Scientist: A loop glutamate stands out among the mostly hydrophobic residues of this site on the DUF5655 domain-containing protein from Eubacteriales.

The target sequence is: MDSDILFLWEGWPSALALYVQLEGRLLERYPGMQIRTTKTQVSFSNRYIFALASPPKRKKEDHLVVSFGLGYEKRSPRIFCAAEAARNRWTHHVAVRTPEELDAELFGWLDEAYAFSAAK

The starting minibinder, 73 residues long, is: SLRRVFEDLIEAFRAGRPPSLKEMARRLLADPSTAGFAAPAVMELIRAAREARSDEERDRRQLAVLEKYRAQL

How do they meet?

Colleague: That glutamate, target E10, forms salt bridges with R47 and R50 on the binder's helix 3. Binder helices 2 and 3 also cover target L6, F7, P13, L16, A17 and V20. All structures and binding effects here are computed, not measured. Each mutant is built from and compared with the parent, the best binder so far.

Scientist: Quick sanity check on V42W: gain, loss, or wash?

Colleague: A large predicted loss. V42, on helix 3, rests against target L16, and with tryptophan there the binder has no reliable placement. The indole may be too bulky for the space.

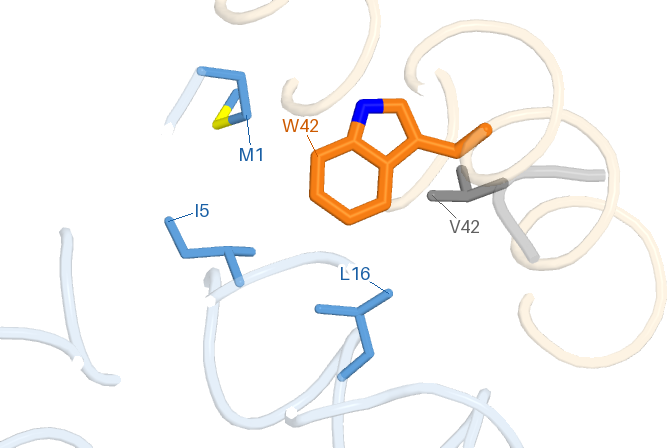
V42W near target M1, I5 and L16, with the old side chain gray, the new one orange and target residues blue. Dashes in these pictures mark polar contacts in a single prediction; only those that persist from model to model count as bonds in the text.

Scientist: How is the thermodynamic favourability of binding affected by I46F?

Colleague: It is predicted to fall sharply. I46, on helix 3, touches target L6 and F7, while phenylalanine trades F7 for L16. Binder A25 and V42 lose their packing, so the ring may be wedging its neighbours away.

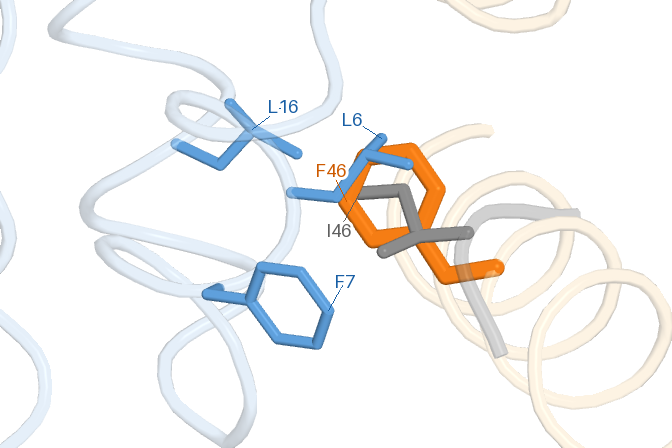
I46F with target L6, F7 and L16.

Scientist: What does A35V/G36F/A38G/E67R do to the strength of the complex?

Colleague: Strengthens it, as modelled, making this the parent. Early in helix 3, A35 only grazes target A17, and G36 has no lasting contact. The pose shifts, with V35 now covering target A17, V20 and Q21, and F36 lying against target S14, A17, L18 and P99. Binder positions 38 and 67 stay out of the interface. Burying more nonpolar surface probably helps, though no single mutation can take the credit.

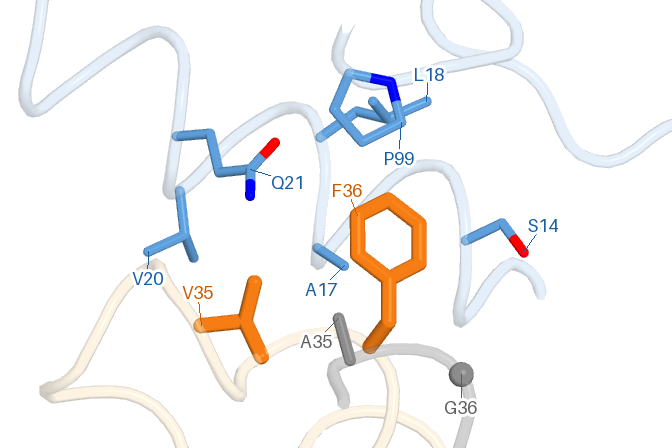
G36F and A35V with target S14, A17, L18, V20, Q21 and P99.

Scientist: Is M43Q a gain, a loss, or a wash?

Colleague: A large computed loss. M43, midway along helix 3, sits against target W9, E10, P13 and L16. Glutamine keeps the latter pair and hydrogen bonds to the backbone of target W9 and G11, but binder V35 loses target V20 and Q21. In this parent, the new bonds may not repay the cost of stripping water from an amide.

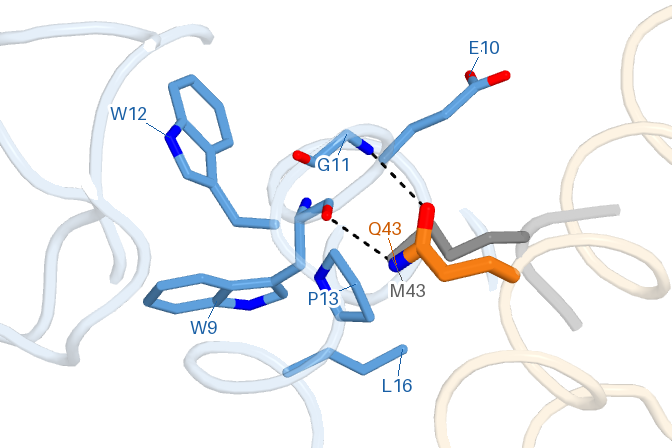
M43Q with target W9, E10, G11, P13 and L16.

Scientist: How does I46L affect the favourability of binding?

Colleague: It goes up in the prediction, and L46 is carried forward. In this parent I46 touches target L6 and E10. Leucine adds target F7, and binder L21 regains target L6. Branching farther from the backbone seems to fit this patch better.

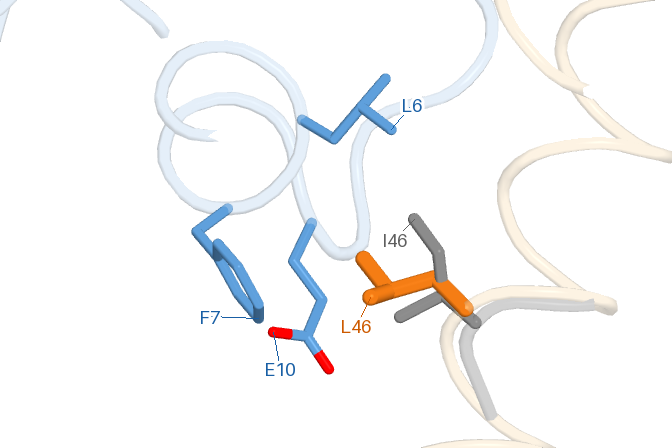
I46L with target L6, F7 and E10.

Scientist: What does L21Y/L29M/F36E/P40A do to the complex?

Colleague: It is expected to weaken it greatly. In the parent, L21 meets target L6, L29 meets target M1, L16 and V20, F36 covers the patch around target L18, and P40 touches target P13. The mutant has no dependable pose. A charge replacing the ring at 36 is one plausible cause.

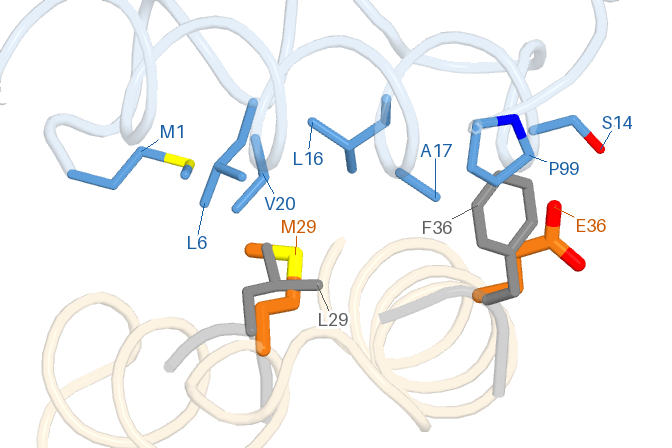
L29M and F36E with target M1, S14, L16, A17, V20 and P99.

Scientist: Quick check on R26T/M43Q/L46I: gain, loss, or wash?

Colleague: A heavy predicted loss. T26, on helix 2, only brushes target M1, as arginine does. Q43 again bonds to the backbone of target W9 and G11, and I46 keeps leucine's partners. Elsewhere, binder P32 loses its backbone hydrogen bond to target Q21 but gains packing. These contacts don't explain so large a drop.

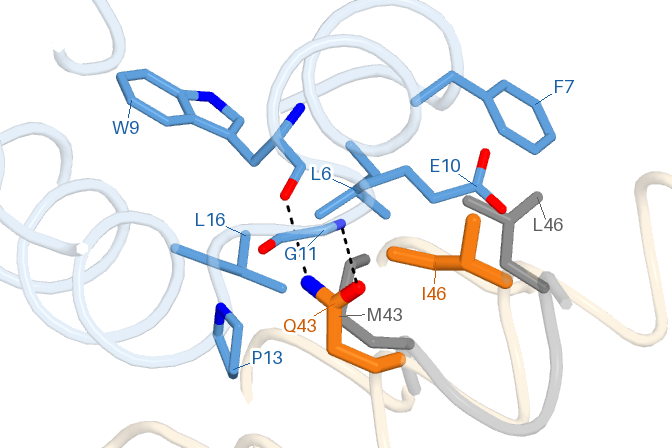
M43Q and L46I with target L6, F7, W9, E10, G11 and P13.

Scientist: How does binding respond to K22L/A25K/V35P/F36L?

Colleague: Its computed favourability falls steeply. The parent's K22 and A25 face target M1 and L6 respectively, while its V35 and F36 flank target A17. No convincing pose emerges for the mutant. Lysine could crowd the small space at 25, proline could disturb helix 3, and leucine lacks the ring's broad face.

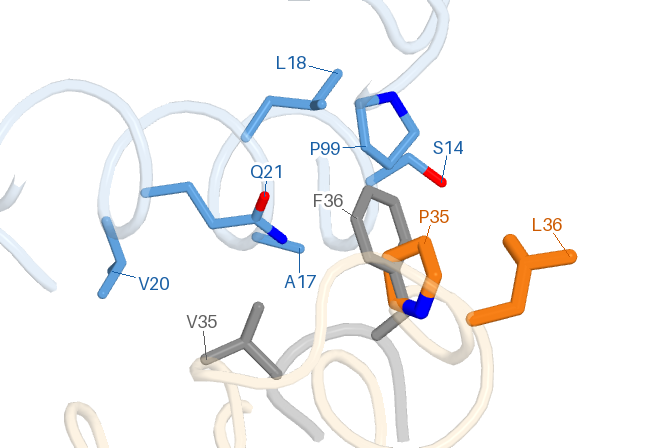
F36L and V35P with target S14, A17, L18, V20, Q21 and P99.

Scientist: What does F36V alone do to the strength of the complex?

Colleague: Weakens it severely, by prediction. Phenylalanine spans target S14, A17, L18 and P99, whereas valine hardly reaches A17. This isolates position 36 and suggests that a hydrophobic side chain there also needs size and reach.

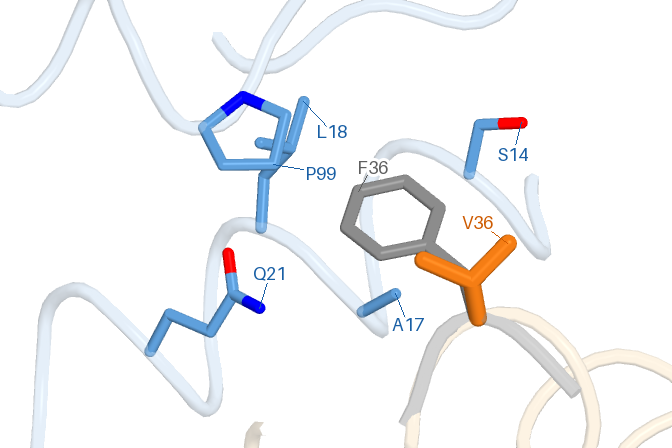
F36V with target S14, A17, L18 and P99.

Scientist: And A15S/M43N/L46P: gain, loss, or wash?

Colleague: A large modelled loss. Position 15, on helix 1, stays clear of the target. N43 keeps methionine's contacts and adds bonds to the backbone of target W9 and G11. But where L46 covers target L6, F7 and E10, proline only skims F7. Lacking a backbone NH, it may also distort helix 3.

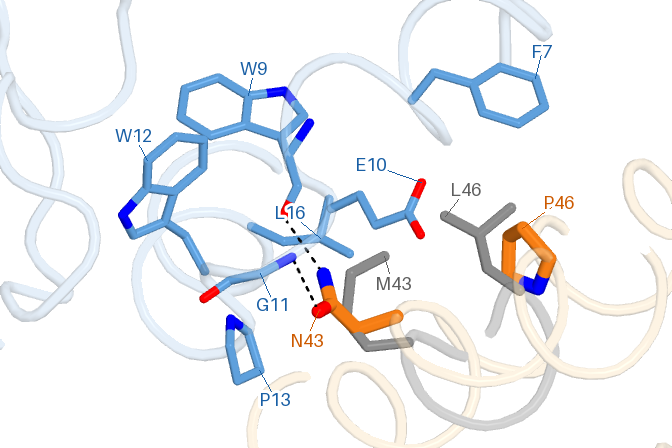
M43N and L46P with target F7, W9, E10, G11 and P13.

Scientist: How is the favourability of binding affected by R26T/M43Q/L46I/R70L?

Colleague: It is predicted to go down. T26 gains a hydrogen bond to the backbone of target M1, and Q43 to that of target W9 and G11. However, I46 keeps only target F7, giving up L6 and E10. Position 70, on helix 4, has no lasting contact either way. Lost packing may outweigh the polar gains.

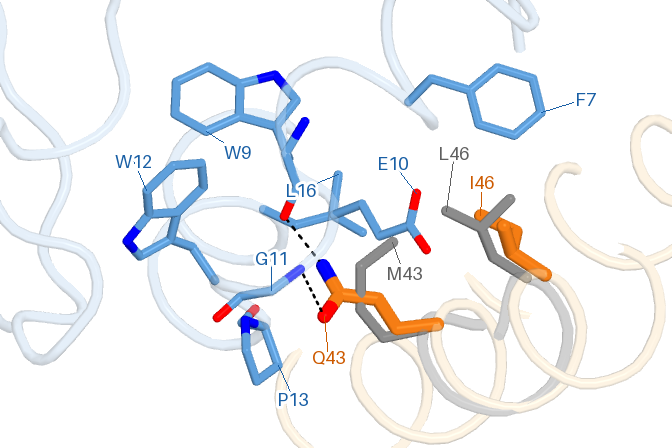
M43Q and L46I with target F7, W9, E10, G11 and P13.

Scientist: What does P32K/P40E/V42A/L46F do to the complex?

Colleague: Weakens it, as computed. In the binder's loop, K32 lies against target V20 and Q21 but lacks P32's backbone bond to Q21. A42 nearly loses valine's contact with target L6. E40 still meets target P13, and F46 keeps leucine's partners. The changes at 32 and 42 may matter, but neither is isolated.

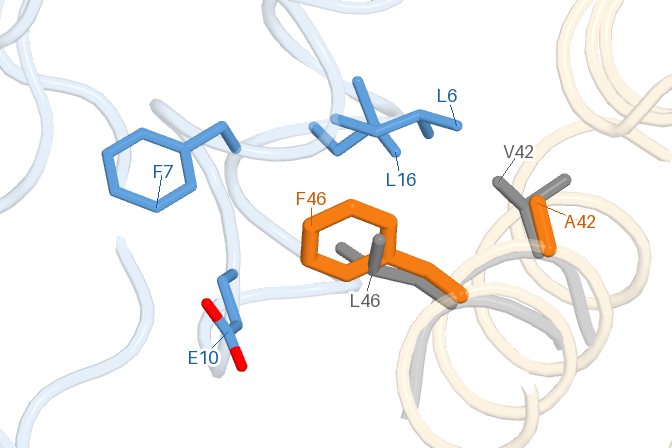
L46F and V42A with target L6, F7, E10 and L16.

Scientist: Quick sanity check on R26T/M43Q/Q72R: gain, loss, or wash?

Colleague: A predicted gain, and this mutant becomes the parent. Where R26 only brushes target M1, T26 hydrogen bonds to its backbone. Q43 retains methionine's packing against target E10 and P13 and bonds to the backbone of target W9 and G11. Position 72, on helix 4, remains off the interface. M43Q loses in the earlier mutants, which all have isoleucine at 46, so its bonds may pay only when the surrounding packing holds. Its own share of this gain is unknown.

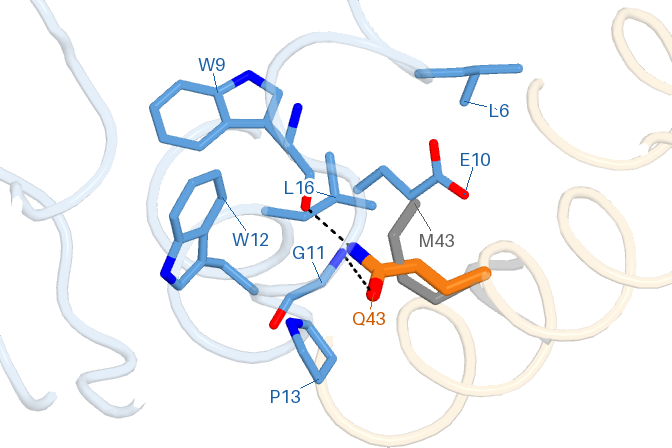
M43Q with target L6, W9, E10, G11 and P13.

Scientist: How does L21F/A25I/P32A/R50Q affect the favourability of binding?

Colleague: It is expected to drop a long way. The parent's L21 and A25 share target L6, its P32 bonds to target Q21, and its R50 pairs with target E10. The mutant cannot be placed reliably. Larger side chains may crowd helix 2 off the surface, and neutral glutamine cannot make a salt bridge.

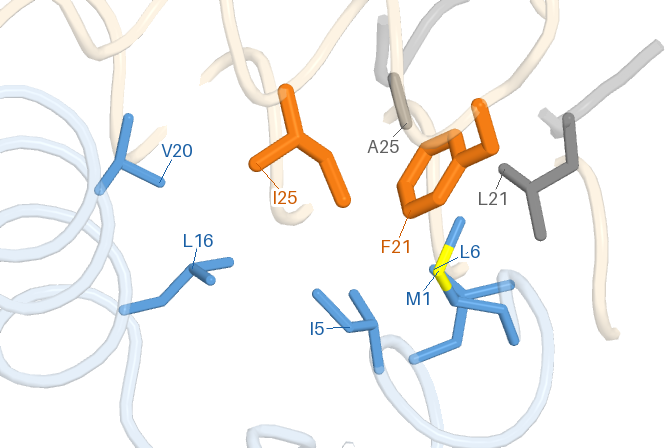
A25I and L21F with target M1, I5, L6, L16 and V20.

Scientist: What does A25F/A39I/L46N/R50M do to the strength of the complex?

Colleague: Greatly weakens it in the prediction. Binder A25 nestles against target M1 and L6, and binder A39 against target P13, L16 and A17, probably with little room to spare. The mutant enlarges both, makes 46 polar and removes the charge facing target E10. With its pose uncertain, any of these could be responsible.

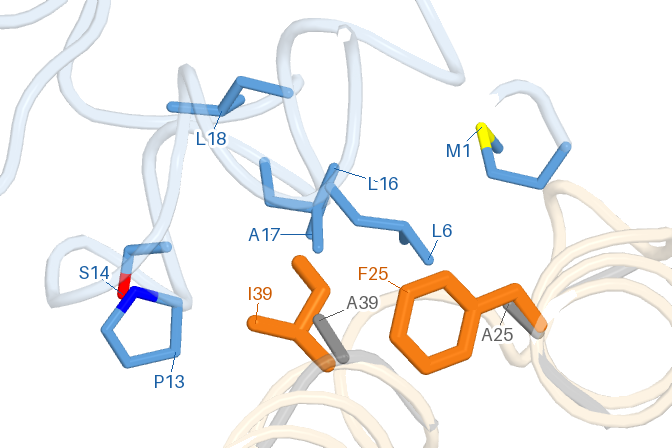
A39I and A25F laid onto the parent's pose, with target M1, L6, P13, L16 and A17.

Scientist: Is P32D/A39F/Q43W a gain, a loss, or a wash?

Colleague: A large predicted loss, with no trustworthy pose. Binder A39 and Q43 both sit against target P13, where bulky rings may not fit. The mutant also gives up the amide that bonds to the target's loop, and the proline that may steady the binder's backbone beside target Q21.

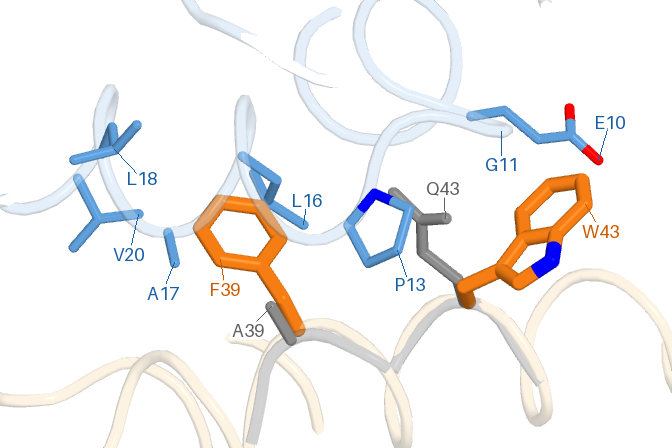
Q43W and A39F laid onto the parent's pose, with target E10, G11, P13, L16 and A17.

Scientist: How is the favourability of binding affected by L46I alone?

Colleague: It falls sharply, as modelled. Isoleucine keeps target L6 and F7 but loses leucine's contact with target E10. That contact can't be the whole explanation, since an earlier I46 mutant retains it and still fares badly. Leucine's shape, or its greater ease in a helix, may contribute.

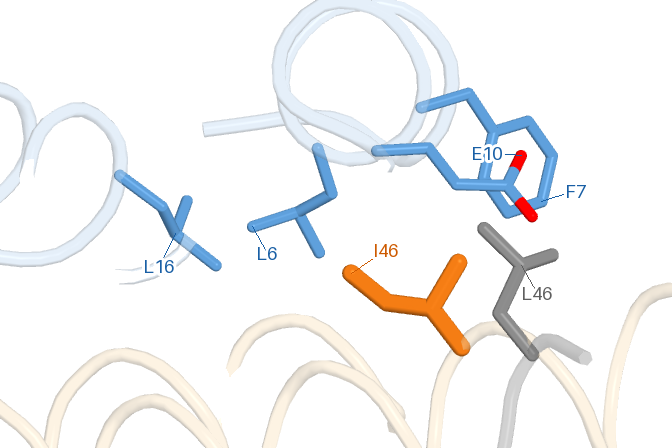
L46I with target L6, F7, E10 and L16.

Scientist: Which design comes out best overall?

Colleague: The one carrying R26T/A35V/G36F/A38G/M43Q/I46L/E67R/Q72R, which is predicted to bind far better than the start, with a confidently modelled interface.

Its sequence is: SLRRVFEDLIEAFRAGRPPSLKEMATRLLADPSTVFFGAPAVQELLRAAREARSDEERDRRQLAVLRKYRARL

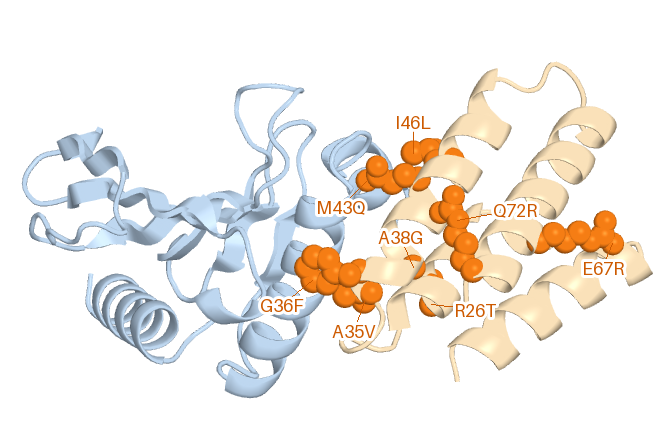
The whole final complex, with the target pale blue, the binder pale orange and side chains that differ from the start as orange spheres.

Scientist: So what does this target want from a binder?

Colleague: The predictions favour well-fitted hydrophobic side chains along helix 3. The clearest cases, each backed by single mutations, are phenylalanine at 36, reaching target S14, A17, L18 and P99, and leucine at 46, over target L6, F7 and E10.

Support for the rest comes from combined mutations and the modelled contacts. Binder L21, L29, V35 and P40 extend the nonpolar face, while alanines at 25 and 39 seem to let the helices sit close. Binder R50 supplies a positive charge for target E10, and the backbone of P32 bonds to target Q21. Threonine at 26 and glutamine at 43 offer hydrogen bonds to the target's backbone, but come out ahead only alongside L46 and intact packing.

The predictions disfavour valine at 36, tryptophan at 42, and isoleucine or phenylalanine at 46. Less directly, they argue against bulk at 25 and 39, a charge at 36, new prolines in helix 3, and hydrogen bonds gained at the expense of packing.